Researcher: The target is a DUF2147 domain-containing protein from Pseudovibrio.

Target sequence: MIRFLNASIKRLSIALSLFLLSYLHSFAGDPTGVWLRASGTSKIKITKCGEAYCGHLAWVKDPRNDIHNPDKSKRNRPLRGIQTVIDMKPDGENSWSGSLYNALDGKTYKGKMKLLSANKLSLKGCVLGGLICKGENWTRTQ

Starting minibinder: MESMWDVAFKVVNILLKETDKKEEKLKKADKIKKETLKKPGYPDSLALDFFEELFEYYSKSPDIPEEVKEEAKKEVVEGWKNVDFEI

A model of the two together, with the target as the first chain:
Amino acid sequence: MIRFLNASIKRLSIALSLFLLSYLHSFAGDPTGVWLRASGTSKIKITKCGEAYCGHLAWVKDPRNDIHNPDKSKRNRPLRGIQTVIDMKPDGENSWSGSLYNALDGKTYKGKMKLLSANKLSLKGCVLGGLICKGENWTRTQ
Amino acid sequence: MESMWDVAFKVVNILLKETDKKEEKLKKADKIKKETLKKPGYPDSLALDFFEELFEYYSKSPDIPEEVKEEAKKEVVEGWKNVDFEI
Repeated sequence: MIRFLNASIKRLSIALSLFLLSYLHSFAGDPTGVWLRASGTSKIKITKCGEAYCGHLAWVKDPRNDIHNPDKSKRNRPLRGIQTVIDMKPDGENSWSGSLYNALDGKTYKGKMKLLSANKLSLKGCVLGGLICKGENWTRTQ
Repeated sequence: MESMWDVAFKVVNILLKETDKKEEKLKKADKIKKETLKKPGYPDSLALDFFEELFEYYSKSPDIPEEVKEEAKKEVVEGWKNVDFEI
């Protein structure tokens, strides 16, 4: 009886330790989720797309169309649902680079994405091959 | 507010102020502008496309002093502050 009880305690401790390690690992370095813009005017949903990350406008405070898109056939589509974060591929720890579509001017910029903490995401648009960047922090809502 | 086309013209003027090949470089700048304006897009985004193509061409020019190139970059940074995002 004592041998079986000791074996069960050791198995429970190992399982609990493996569970805790899995739990800690699943929260690190994951940019997927729904993120609120610092201004509160939009949310993006980031999902995995192959080995990269992609993002779509999940909500906009002021619904409107994609009127500045360089493709005339896309100008009557609503902003809600368009892809704005494009093919963010790993470029370092908690860091990705890809492209960002800016609906205000219709230009696709080189983009940088960095997970600053579990609930804070930096998104930056860049020009001159990434030399000059501008962006803001987003807060996780999901 | 100053448009991105206004910024682009300032940058061209800065980049050309100490070169003896001004006519050649202006002709190239005009060609890049005409090609850019054939593209579909919003006017300010086309100005950014023109600026990036122009700066790529001029940054490789050995007859433009480094301090002039740095002055031009500062003007880009200043104009860039006025660009807003919706992403």

Modeller: Every structure and outcome here is a computed prediction, and none is a measurement.

Researcher: What happens with p.Pro40Phe, p.Gly41Tyr and p.Lys73Tyr in the binder?

Modeller: The variant ranks lower, so the starting design remains the template. Loop residue Pro40 rests on the target's Pro70, while neighbouring Gly41 and helix 4's Lys73 only graze the target. With aromatic rings at all three, no reliable binding arrangement emerges. The loop may resist added bulk, but no single mutation can be blamed.

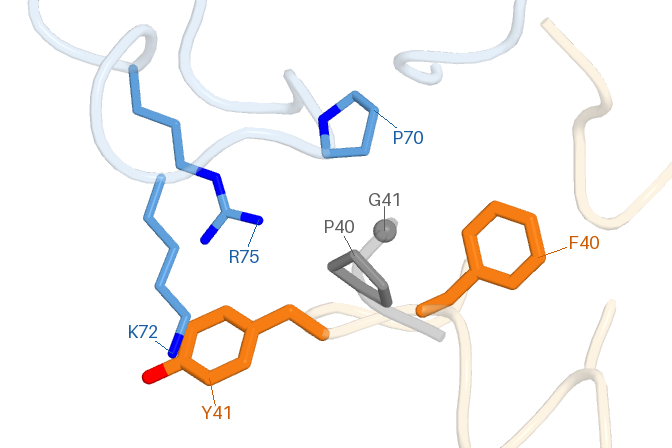
p.Pro40Phe and p.Gly41Tyr overlaid on the earlier pose near target Pro70, Lys72 and Arg75, with old side chains gray, new ones orange and target residues blue. These views use one predicted model apiece and draw its polar contacts as dashes; the description keeps to bonds found in a majority of the models.

Researcher: And p.Trp80Phe, in helix 4?

Modeller: Computed binding goes up, and this becomes the template. Tryptophan lies against the target's Tyr109, Val127, Ile132 and Lys134. Phenylalanine keeps those partners and adds Cys133, suggesting that the smaller ring fits this largely nonpolar patch more snugly.

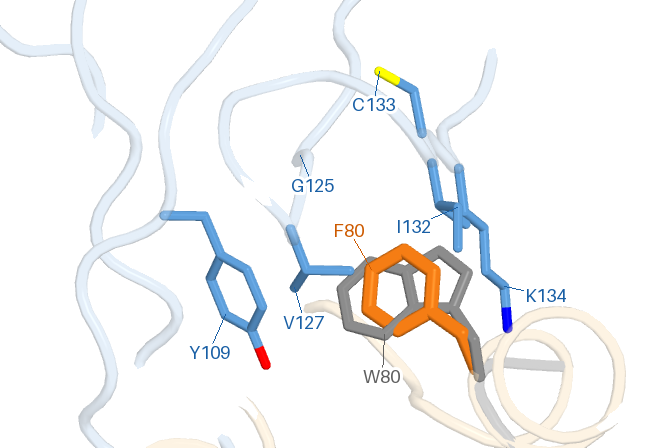
p.Trp80Phe beside target Tyr109, Val127, Ile132, Cys133 and Lys134.

Researcher: What about p.Ser45Ala with p.Phe55Tyr, both in helix 3?

Modeller: The pair comes out ahead in the prediction, and both are carried forward. Ser45 touches the target's Lys107, whereas alanine touches Asp105 too. Tyr55 preserves phenylalanine's contact with target Leu128 and extends to Leu131, and the binder's Glu52 now also leans on Leu128. Alanine's preference for helices and tyrosine's longer reach could each contribute.

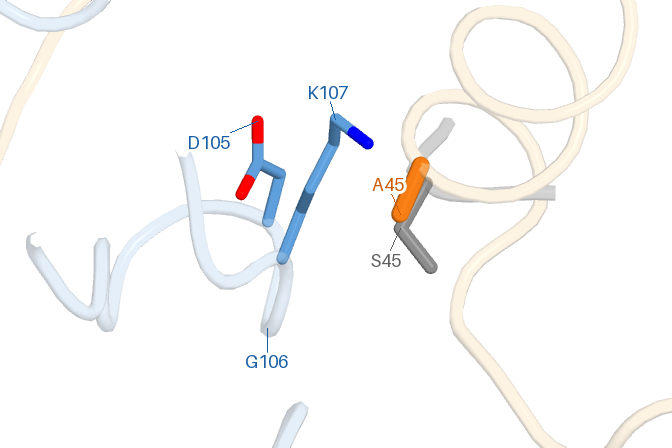
p.Ser45Ala beside target Asp105, Gly106 and Lys107.

Researcher: How do the loop mutations p.Pro40Gly and p.Asp84Pro fare?

Modeller: Together they are predicted to be neutral, and the template stands. Gly40 gives up a faint contact with the target's Pro70. Pro84 retains aspartate's backbone hydrogen bond to target Asn102 and adds contact with Leu104, while the binder's Lys73 loses target Leu131. Position 84 bonds through its main chain, which may explain why it tolerates this swap.

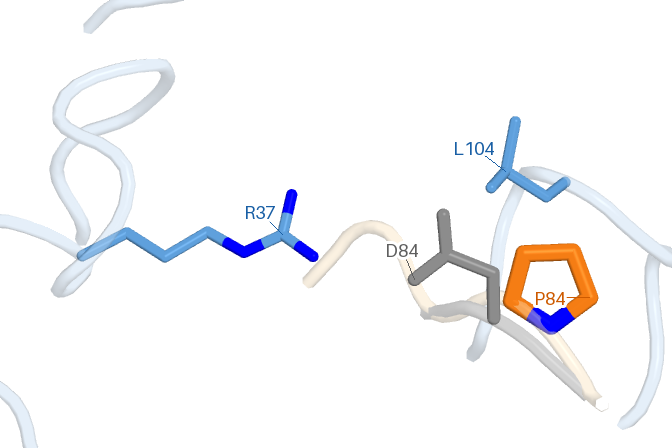
p.Asp84Pro near target Arg37 and Leu104.

Researcher: What does p.Glu52Gln do?

Modeller: It makes a far poorer predicted binder and is not kept. From helix 3, Glu52 forms a salt bridge with the target's Lys107, lies against Val127 and Leu128, and hydrogen-bonds to the Leu128 backbone. Glutamine is nearly the same shape but uncharged, and the binder can no longer be placed with confidence. That points to the negative charge as the important feature.

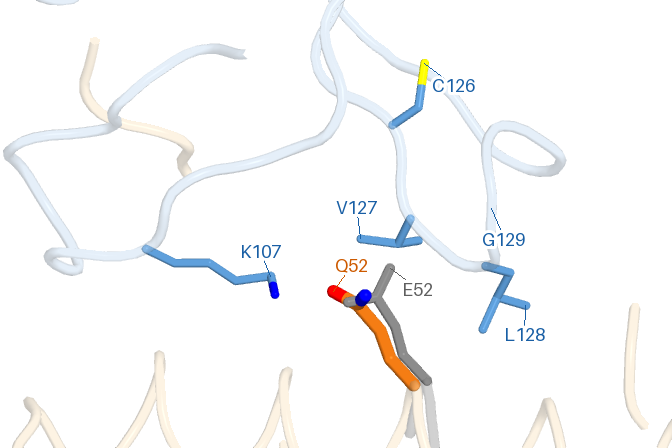
p.Glu52Gln overlaid on the earlier pose near target Lys107, Val127 and Leu128.

Researcher: Suppose we combine p.Leu48Glu, p.Val76Met and p.Glu86Trp?

Modeller: Computed binding drops sharply, so the template is unchanged. Helix 3's Leu48 sits against the target's Lys107 and Tyr109, and helix 4's Val76 against Ile132. Glu86, in the binder's tail, pairs with target Arg64, touches Leu104 and makes backbone hydrogen bonds to Asn102 and Ala103. The variant has no dependable pose. Placing a charge against Tyr109 or removing the Arg64 salt bridge could be costly, but these effects can't be separated.

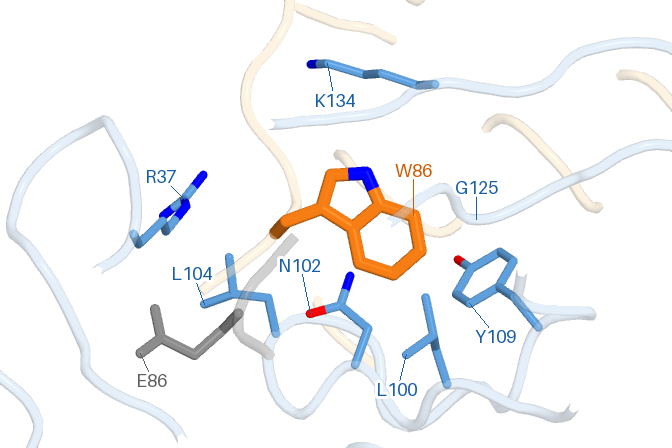
p.Glu86Trp with target residues including Arg37, Asn102, Leu104 and Tyr109.

Researcher: How about p.Tyr42Lys, in the loop before helix 3?

Modeller: Its rank is essentially unchanged, and the template keeps tyrosine. Both side chains lie against the target's His68 and Asp105. Lysine adds a hydrogen bond to the backbone of target Leu104, and the binder's Pro40 settles onto target Pro70. These additions bring no clear predicted gain, but the position evidently doesn't require a ring.

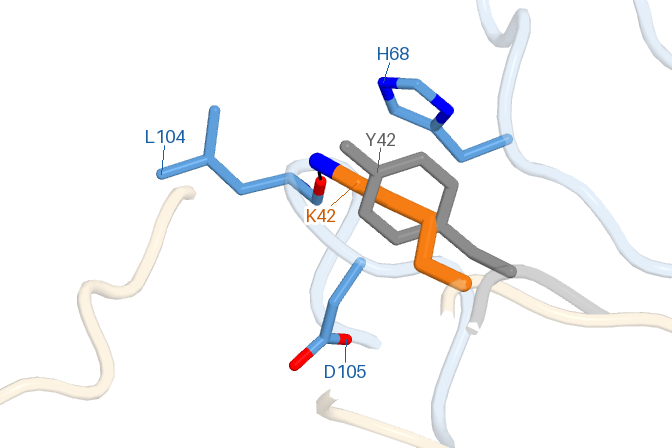
p.Tyr42Lys beside target His68, Leu104 and Asp105.

Researcher: What comes of p.Glu52Pro, p.Asp84Glu and p.Glu86Leu?

Modeller: This set is predicted to be strongly deleterious, and none is adopted. It removes the acids that pair with the target's Lys107 and Arg64, and proline may also distort helix 3. Glu84 could in principle keep aspartate's backbone bond to target Asn102, but the complex is too uncertain to tell. The lost salt bridges are plausible causes, though neither is isolated here.

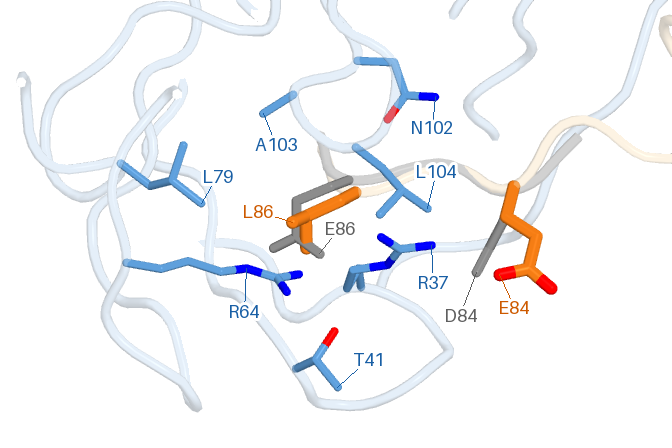
p.Glu86Leu and p.Asp84Glu near target Arg37, Arg64, Asn102 and Leu104.

Researcher: And p.Tyr55Trp with p.Ile87Leu, at the binder's C-terminus?

Modeller: That variant comes out behind in the prediction and is set aside. Trp55 still meets the target's Leu128 but loses Leu131, as does the binder's Lys73. Leu87 retains the backbone hydrogen bond to target Ser42 and the contacts with Leu100 and Trp138, but leaves Thr84. Both replacements remain hydrophobic, so shape may be the issue at either site.

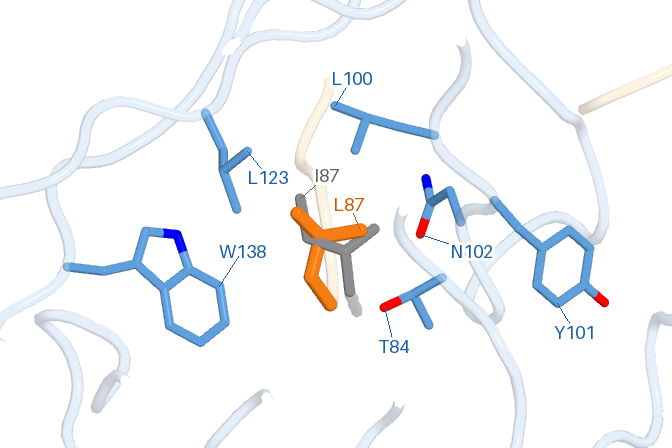
p.Ile87Leu among target Thr84, Leu100 and Trp138.

Researcher: What is the result of p.Phe80Leu, p.Asp84Tyr and p.Ile87Val?

Modeller: It ranks much lower, leaving the template in place. Of the broad target patch under Phe80, leucine reaches only Ile132. Tyr84 lacks the backbone bond to target Asn102 and just brushes Leu104. Val87 keeps target Leu100 and Trp138 but loses Thr84, and its backbone bond moves from Ser42 to Arg37. The smaller side chains probably underfill their sites, though all three positions give something up.

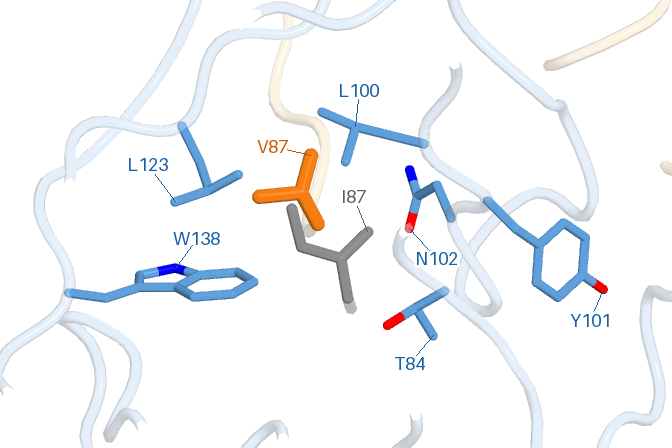
p.Ile87Val among target Thr84, Leu100 and Trp138.

Researcher: And p.Phe80Glu alone?

Modeller: Computed binding falls steeply, so Phe80 stays. No trustworthy pose remains once glutamate replaces the ring covering the target's Tyr109, Val127, Ile132, Cys133 and Lys134. Burying a charge among mostly nonpolar groups is expensive, and nearby Lys134 apparently can't compensate.

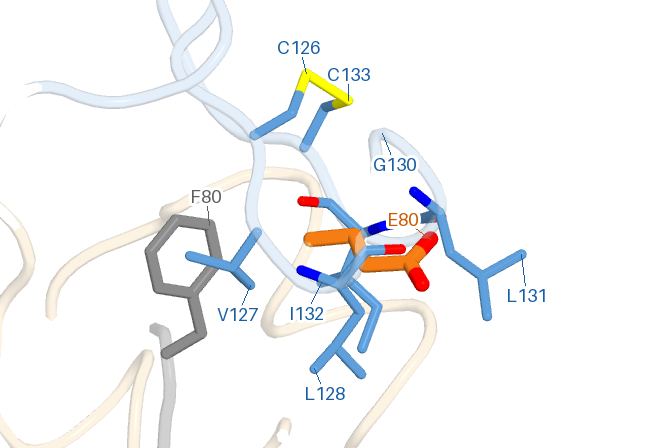
p.Phe80Glu overlaid on the earlier pose near target Val127, Ile132 and Cys133.

Researcher: What about p.Pro40Gly, p.Glu52Asp and p.Val77Ala?

Modeller: This is a far better predicted binder and becomes the template. Gly40 has no lasting target contact. Asp52 keeps the salt bridge to target Lys107 and the hydrogen bond to the Leu128 backbone, while shedding glutamate's nonpolar contacts with Val127 and Leu128. In helix 4, Ala77 touches target Ile132 as valine does, and Val76 gains Leu128. Shorter side chains might let the helices sit closer, but the contacts don't explain so large a gain or show which mutation supplies it.

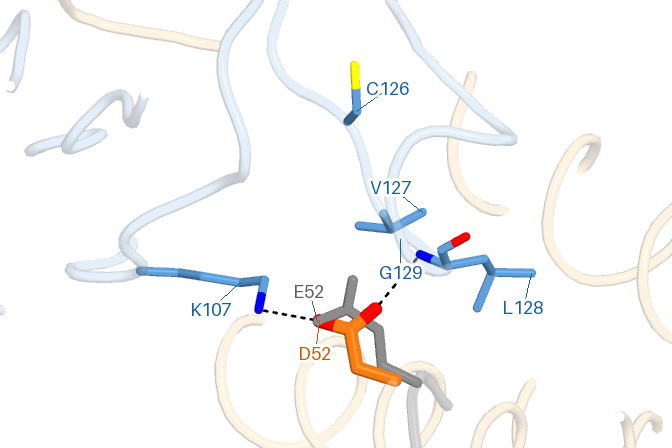
p.Glu52Asp beside target Lys107, Val127 and Leu128.

Researcher: How do p.Phe85Tyr and p.Glu86Asp in the tail compare?

Modeller: They come out far behind in the prediction and are dropped. Tyr85 gains a hydrogen bond to the backbone of target Gly125 and still touches Lys134, but loses Asn102, Tyr109 and the backbone bond to Arg37. Asp86 loses the salt bridge to target Arg64 and the bonds to Asn102 and Ala103, retaining only glancing contacts. The pose shifts, also costing contacts at binder Phe80, Lys81 and Ile87. Either the added hydroxyl or the shorter acid could be pulling the tail out of position.

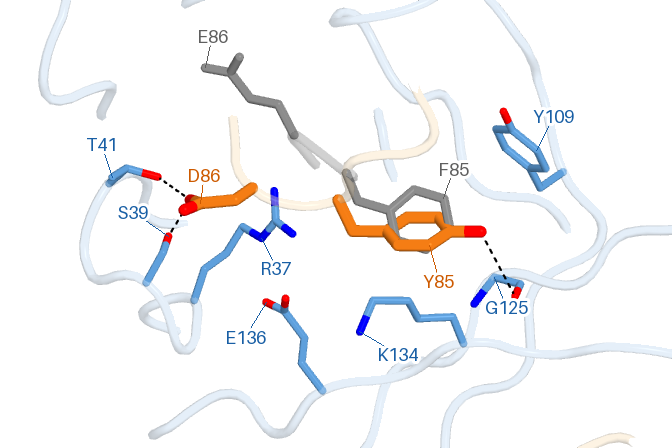
p.Phe85Tyr and p.Glu86Asp near target Arg37, Tyr109, Gly125 and Lys134.

Researcher: What does p.Ile87Leu do by itself?

Modeller: It ranks lower, so isoleucine stays. In this template, Ile87 touches the target's Thr84 and Leu100. Leucine trades Thr84 for Trp138 while keeping the backbone bond to Ser42. Since the side chains are isomers, the site seems sensitive to branching. Thr84 is also lost in the earlier variants with leucine or valine here.

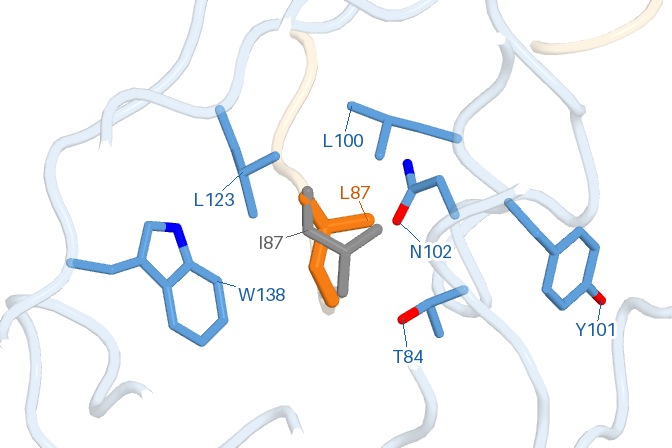
p.Ile87Leu with target Thr84, Leu100, Asn102 and Trp138.

Researcher: And p.Leu48His, p.Tyr55Phe and p.Lys81Glu?

Modeller: The combination is predicted to be highly deleterious and isn't kept. His48 holds on to the target's Tyr109 but loses Lys107. Phe55 only skims target Leu128 and Leu131, and the binder's Ala45 loses target Asp105. At the end of helix 4, Glu81 retains the backbone bond to target Lys134. The losses cluster along helix 3, suggesting that it sits less well, though the charge reversal may matter too.

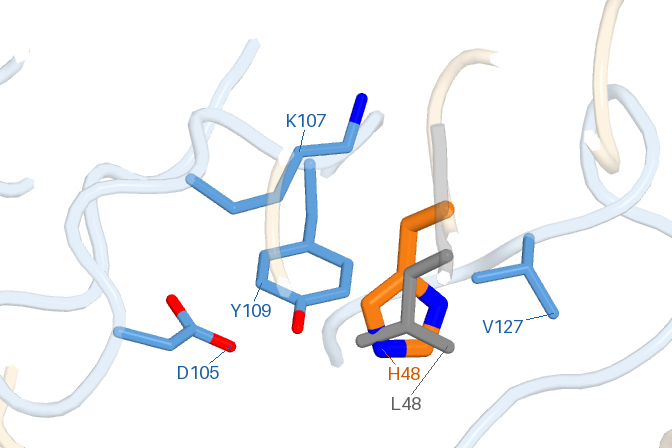
p.Leu48His near target Asp105, Lys107, Tyr109 and Val127.

Researcher: What happens with p.Tyr55Arg?

Modeller: Computed binding goes down a long way, and the template keeps Tyr55. Its ring covers the target's Leu128 and Leu131, whereas with arginine the binder finds no convincing placement. A flexible, charged side chain is probably a poor partner for these leucines.

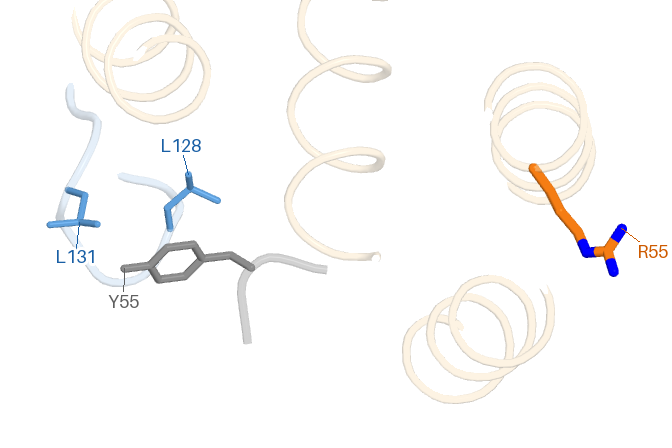
p.Tyr55Arg overlaid on the earlier pose near target Leu128 and Leu131.

Researcher: Which design is best overall?

Modeller: The one carrying p.Pro40Gly, p.Ser45Ala, p.Glu52Asp, p.Phe55Tyr, p.Val77Ala and p.Trp80Phe. It ranks far higher than the start, with a confidently predicted interface.

Final sequence: MESMWDVAFKVVNILLKETDKKEEKLKKADKIKKETLKKGGYPDALALDFFDELYEYYSKSPDIPEEVKEEAKKEVAEGFKNVDFEI

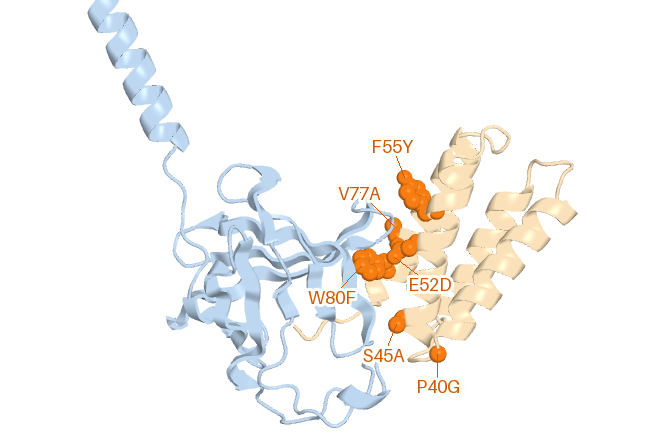
The final complex, with the target pale blue, the binder pale orange and side chains that differ from the start as orange spheres.

Researcher: So what does this target want from a binder?

Modeller: The predictions favor well-fitted nonpolar contacts flanked by acids. On the binder's helices, that means phenylalanine at 80 over the target patch around Tyr109, Val127 and Ile132, tyrosine at 55 against Leu128 and Leu131, and leucine at 48 against Lys107 and Tyr109. Binder position 52 needs a negative charge for target Lys107, which Asp49 also engages. Aspartate at 52 and alanines at 45 and 77 belong to the best design, though each arrives with other mutations.

In the binder's tail, the predictions favor Phe85, Glu86 reaching target Arg64, and Ile87 against target Thr84 and Leu100, along with backbone hydrogen bonds to the target's Arg37, Ser42, Asn102, Ala103 and Lys134. Binder positions 40, 42 and 84 tolerate some change. The predictions argue against neutralizing position 52, putting arginine at 55 or glutamate at 80, and assuming that similar side chains are interchangeable in the tail.